The target is a CopG family DNA-binding protein from Pseudomonadota. Its site for the nanobody (VHH) studied here spans several β-strands, the adjoining loops and one face of a helix.

Target sequence: MQYPVLIEDGSETTAFGVVFPDLPGCFSAGDTLGSALLAAREAAAAWIEAAVEAGTAIPAPSGPGDVRNLADGKGWTLHLIDLDRPDDGVR

Starting nanobody: QWQLVESGGGLVQAGGSLRLSCTASGFTIRDFTVGWYRQTAGNEREWVAFINKDGNPYYADSVKGRFTISRDNAKNTVYLQMNSLKPEDTAVYYCAAFDERELRFSWGQGTPVTVSS

All structures and binding effects described here are computed predictions, not measurements. Residues are numbered sequentially along each chain, not by an antibody scheme. Each variant carries substitutions in the binder and is built from and compared with the running best, initially the starting nanobody.

## Variant 1: V34I

V34 in CDR1 only grazes target F27. Lengthening it to isoleucine is disfavored by the calculation. The binder can no longer be placed reliably, so no new contacts are available to explain the result.

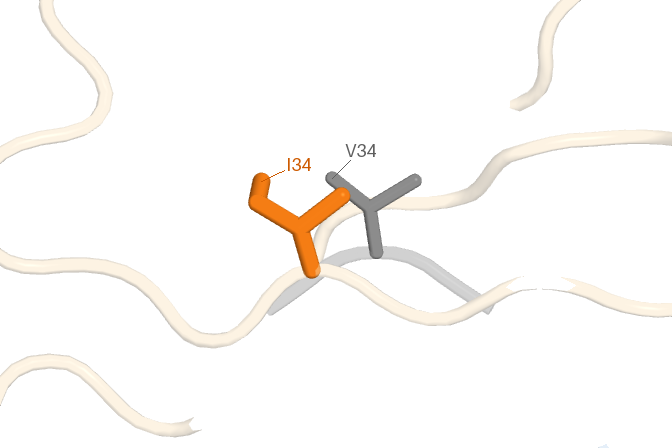
V34I, with the old side chain gray and the new one orange; target residues, blue in close-ups, are too distant to appear here. In every panel, a dashed line is a polar contact in that particular model; the text goes by what most predictions agree on, which may be fewer bonds.

## Variant 2: G35A/Y58F/F105Y

In the binder, G35 lies at the edge of target F27, Y58 rests against target W47 and A50, and F105 contacts target E8, G17, V18, F27 and W76. The calculation disfavors the combination and yields no dependable complex. An added methyl, a removed hydroxyl and an added hydroxyl are all small changes, and their effects cannot be separated.

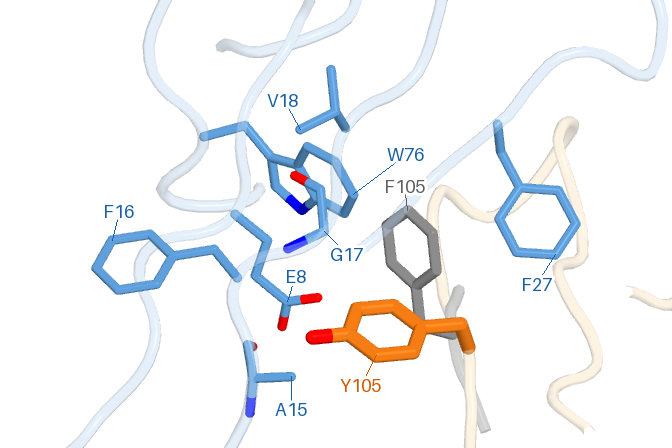
F105Y with target E8, A15, F16, G17, V18, F27 and W76.

## Variant 3: E102D

E102 in CDR3 hydrogen-bonds through its backbone to target K74. The calculation is essentially indifferent to aspartate here, and the starting design remains the running best. D102 keeps both the bond and the negative charge, which probably explains why a shorter side chain matters little.

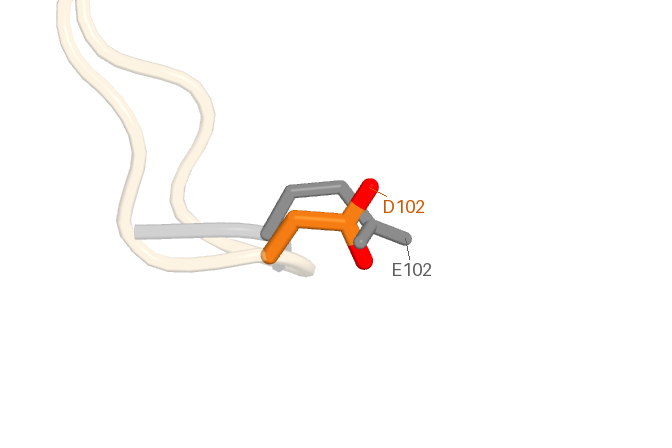
E102D, with no target residue near enough to be drawn.

## Variant 4: N52T/F98V

N52 in CDR2 has no consistent contact with the target, while F98 in CDR3 lies against target V19 and F27. This pair is favored by the calculation and becomes the running best.

T52 now meets target G25, V98 retains target F27, and the binder shifts on the site. Binder Y37 trades its hydrogen bond to the backbone of target F27 for one to that of A29. Binder T33 gains a bond to the backbone of target G25, and the backbone of binder R45 gains one to target D31. The smaller residue at 98 may let the binder settle differently, although either substitution could be responsible.

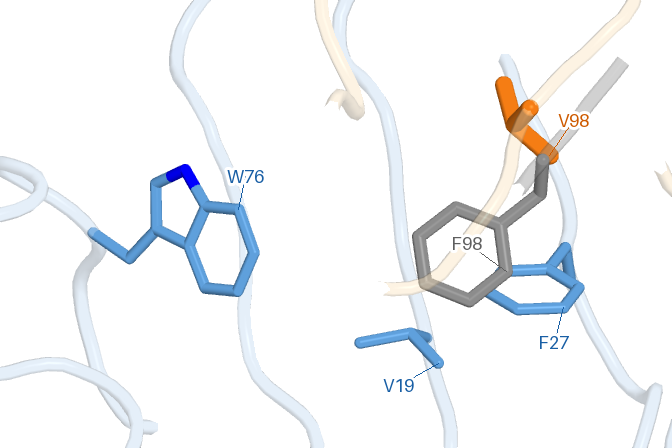
F98V with target V19, F27 and W76.

## Variant 5: T33W/L103V/F105M

In the shifted arrangement, binder T33 bonds to target G25 and touches F27, and binder L103 sits among target I7, E8, G17, V19, F27 and W76. Binder F105 contacts target A15 and A29, with a backbone-to-backbone hydrogen bond to A15. Replacing all three is strongly disfavored, and no reliable arrangement emerges. Tryptophan may be too bulky at 33, and valine too short to fill the largely nonpolar patch that leucine occupies.

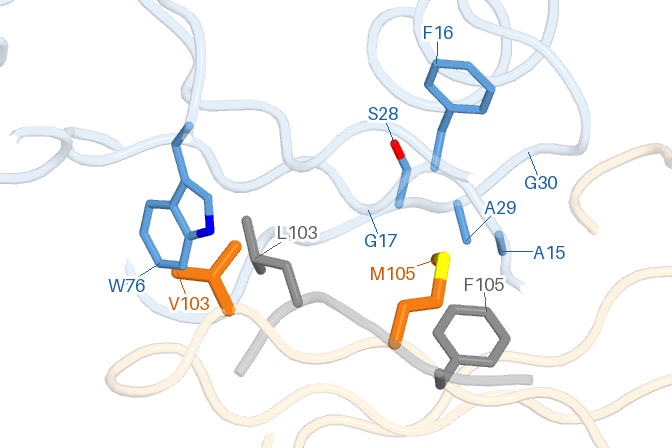
L103V and F105M laid onto the earlier design's pose, with target A15, G17, A29 and W76 among the residues drawn.

## Variant 6: V98M/E100F/E102N

Within CDR3, V98 and E100 both lean on target F27, and E102 now has no lasting target contact. The calculation disfavors this variant. M98 reaches target V19, F27 and W76, F100 spreads over target V19, G25, C26 and F27, and N102 brushes target K74. However, binder L103 loses target E8 and G17, and binder K64 loses a salt bridge to target E53. The larger nonpolar side chains may gain their contacts at the expense of more useful ones.

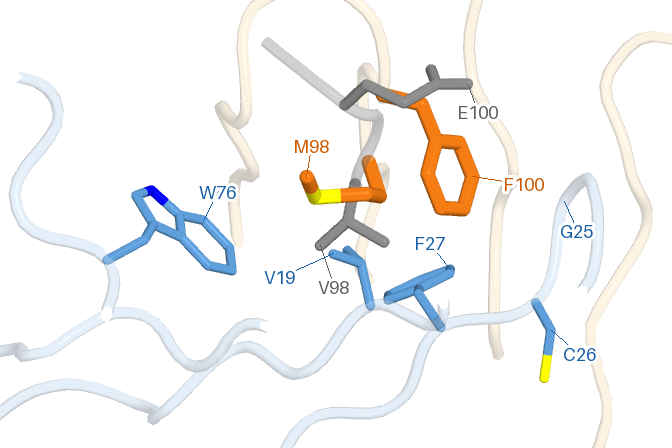
E100F and V98M with target V19, G25, C26, F27 and W76.

## Variant 7: F50L/D99I/R104V

Binder F50 contacts target C26 and A43, and binder D99 grazes target F27. Binder R104 touches target T14 and engages E8 through both a salt bridge and a backbone hydrogen bond. Together the substitutions are disfavored. L50 only skims the target, I99 and V104 make no stable contact, and binder F105 loses its backbone bond to target A15. Looser packing at 50 and a less anchored CDR3 are both plausible causes.

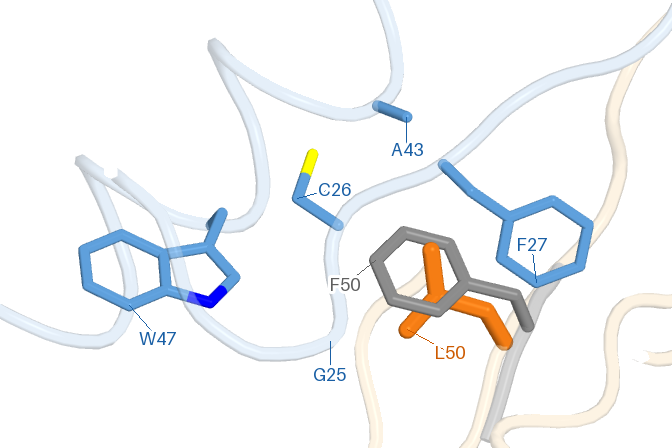
F50L with target G25, C26, F27, A43 and W47.

## Variant 8: F50M/Y59F/R104S

Binder F50 again starts against target C26 and A43, and binder R104 against target E8 and T14, while binder Y59 lightly touches target A46. The calculation favors this set, and all three substitutions enter the running best.

M50 preserves the contacts of phenylalanine, and F59 stays peripheral. S104 gives up the salt bridge but keeps the backbone bond to target E8 and adds a side-chain hydrogen bond to it. The backbone of binder L103 also bonds to E8. A positive charge at 104 thus appears dispensable when hydrogen bonds hold the loop, although no single substitution can be credited.

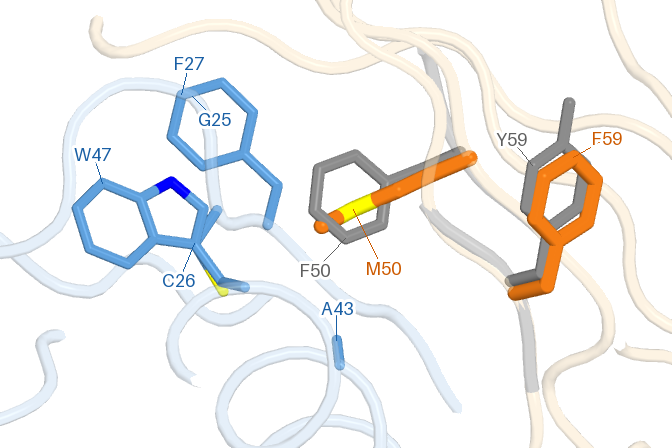
F50M and Y59F with target G25, C26, F27, A43 and W47.

## Variant 9: T33N

T33 in CDR1 hydrogen-bonds to the backbone of target G25 and rests on F27. Asparagine is favored by the calculation and is carried forward. N33 lies against both target residues, though without the hydrogen bond, and binder M50 gains contact with target F27. The improvement belongs to this substitution alone and may reflect a better fit around the aromatic ring.

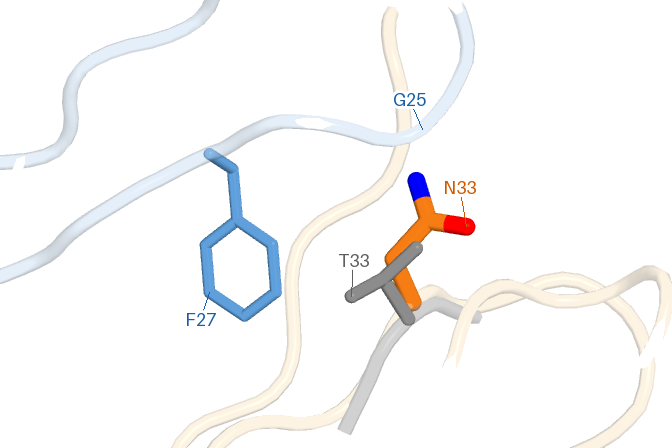
T33N with target G25 and F27.

## Variant 10: G35M/R101I/S106N

Binder G35 makes marginal contact with target F27, as binder R101 does with target K74 and W76. Binder S106 hydrogen-bonds to the backbone of target T13. The variant is heavily disfavored. M35 presses against target F27, S28 and A29, while I101 and N106 have no stable partners. The binder moves, and its Y37 loses the bond to target A29. A long side chain in place of glycine may force that movement, and the lost T13 bond may add to the cost.

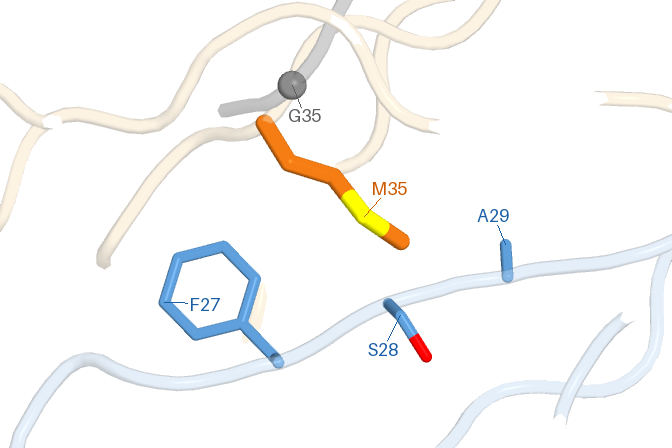
G35M with target F27, S28 and A29.

## Variant 11: V34F/F105L

Binder V34 skims target F27, and binder F105 lies on target A15 and A29, pairing backbones with A15. The calculation disfavors the two replacements. F34 remains marginal, whereas L105 contacts target G17, F27 and A29 and leaves A15. Binder S106 also loses its bond to target T13, suggesting that this stretch of CDR3 has slipped along the site.

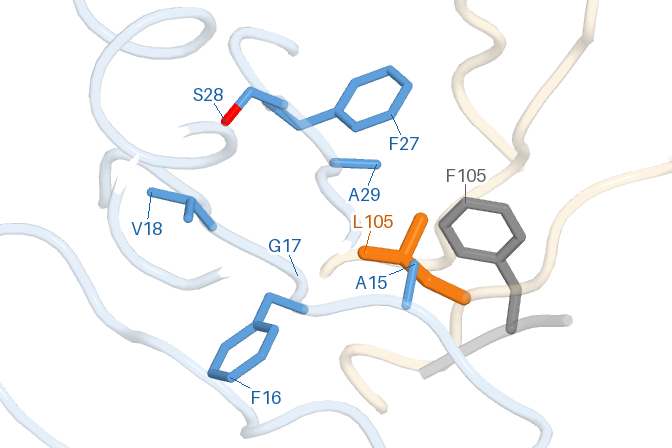
F105L with nearby target residues, including A15, G17, F27 and A29.

## Variant 12: N33D/Y58R/F105L

Binder N33 contacts target G25 and F27, binder Y58 covers target A46, W47 and A50, and binder F105 meets target A15 and A29. This combination is strongly disfavored, leaving no trustworthy model of the complex. It brings new charges to two largely nonpolar patches, where shedding their bound water would probably be costly.

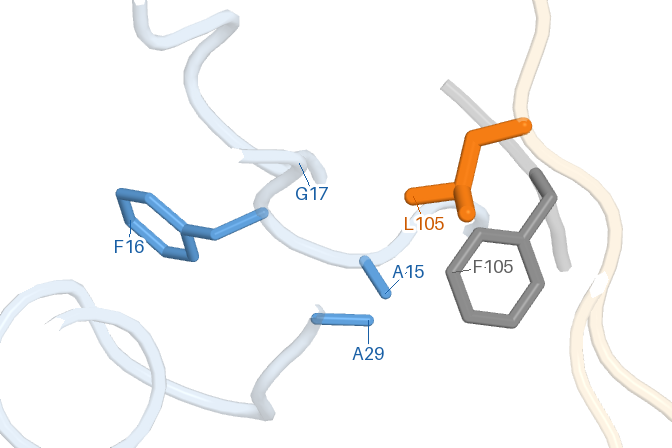
F105L laid onto the earlier design's pose, with target A15, F16, G17 and A29.

## Variant 13: Y58T

Y58 in CDR2 lies along the target helix at A46, W47 and A50. Threonine is disfavored by a wide margin. T58 reaches only target A46, and elsewhere binder W47 loses target A39 and binder L103 loses target I7. This single substitution shows the importance of position 58 in the model, probably because a short, branched side chain cannot cover the surface that an aromatic ring does.

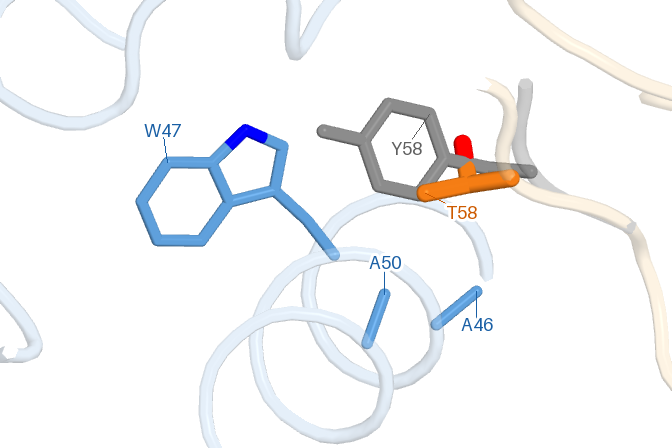
Y58T with target A46, W47 and A50.

## Variant 14: G35L/S104G/F105Y

Binder G35 borders target F27, S104 bonds through its backbone to target E8, and binder F105 sits on target A15 and A29. The calculation strongly disfavors the variant and cannot place it with confidence. Leucine may crowd the interface, glycine may loosen CDR3, and the tyrosine hydroxyl may lack a partner, but these possibilities remain unresolved.

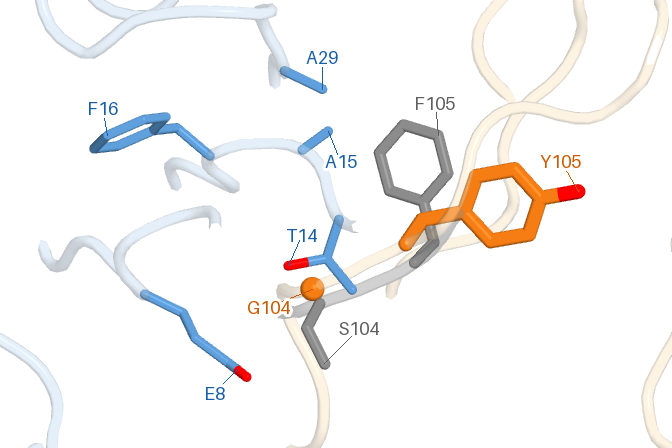
F105Y and S104G with target E8, T14, A15, F16 and A29.

## Variant 15: R101K/S104V/S106N

In CDR3, R101 brushes target K74 and W76, while S104 and S106 hydrogen-bond to target E8 and T13, respectively. These substitutions are sharply disfavored. K101 only grazes target L70, V104 only grazes target K74, and N106 has no consistent contact. Binder Y37 also moves its hydrogen bonding from target A29 to F27 and S28. Loss of the bonds made by the serine residues is a likely cause.

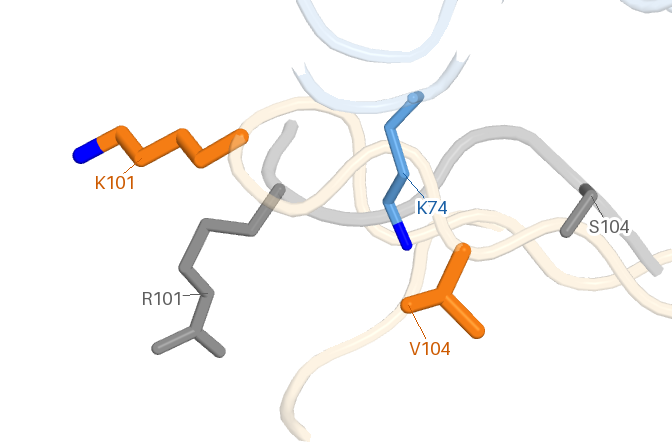
S104V and R101K with target K74, the old binder laid onto the new pose.

## Variant 16: F59L/R101L

Binder F59 has only glancing contact with target A46, as does binder R101 with target K74 and W76. The pair is neither favored nor disfavored, and the running best is unchanged. The leucines keep the same light contacts, suggesting that both positions are tolerant parts of the rim.

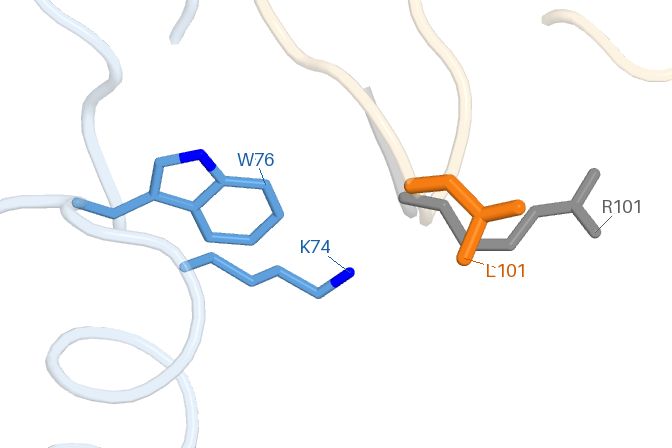
R101L with target K74 and W76.

## Variant 17: A96M/F105S/S106Q

Binder A96 just reaches target F27 and A29. Binder F105 contacts target A15 and A29, and binder S106 bonds to target T13. The calculation heavily disfavors this set. M96 fits against target F27 and A29, and S105 hydrogen-bonds to target E8, but the bonds to A15 and T13 disappear. Binder W47 also loses target A39 and A46, so the new contacts apparently fail to offset disruption on both the strands and the helix.

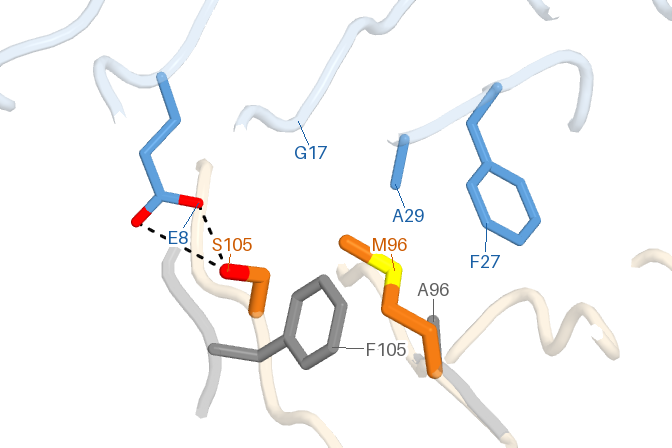
F105S and A96M with target E8, G17, F27 and A29, the old binder laid onto the new pose.

## The resulting design

The overall best is variant 9, which carries T33N/F50M/N52T/Y59F/F98V/R104S. The calculation strongly favors it over the starting nanobody and predicts its interface with confidence.

Final sequence: QWQLVESGGGLVQAGGSLRLSCTASGFTIRDFNVGWYRQTAGNEREWVAMITKDGNPYFADSVKGRFTISRDNAKNTVYLQMNSLKPEDTAVYYCAAVDERELSFSWGQGTPVTVSS

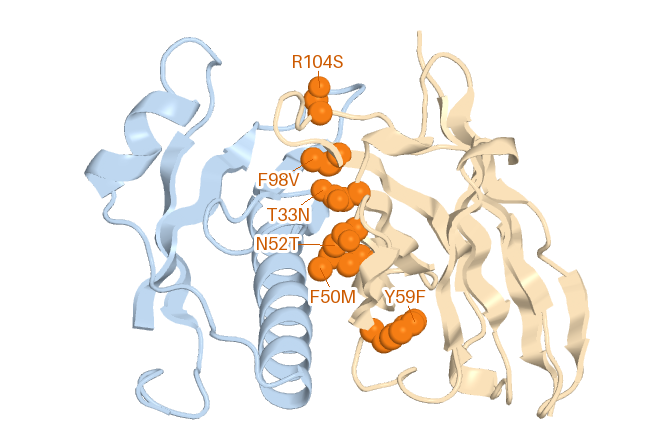
The final complex, with the target pale blue, the binder pale orange and the side chains that differ from the start as orange spheres.

On the target helix, the predictions favor broad aromatic cover. Binder Y58 spans target A46, W47 and A50, and shortening it to threonine is very costly. Binder W47, which no variant alters, covers target A39, E42, A43 and A46. Modelled salt bridges from binder R45 to target D31 and from binder K64 to target E49 flank this surface.

Around target G25, C26 and F27, the predictions favor modest or flexible binder side chains: asparagine at 33, methionine at 50, threonine at 52 and valine at 98. Only the first is tested alone. Binder Y37 supplies a hydrogen bond to the neighboring backbone of target A29. Every variant that replaces binder G35 or enlarges V34 is disfavored, although most carry other substitutions too.

Along the target strands, the predictions favor a CDR3 with L103 in the nonpolar patch at target I7, V19 and W76, followed by S104, F105 and S106, which hydrogen-bond to target E8, A15 and T13. The evidence for these residues comes from combined substitutions. Binder positions 59 and 101 appear more forgiving. The changes to avoid, by these predictions, are added bulk around target F27, new charges against nonpolar patches, and extra packing gained at the expense of the hydrogen bonds that hold CDR3 in place.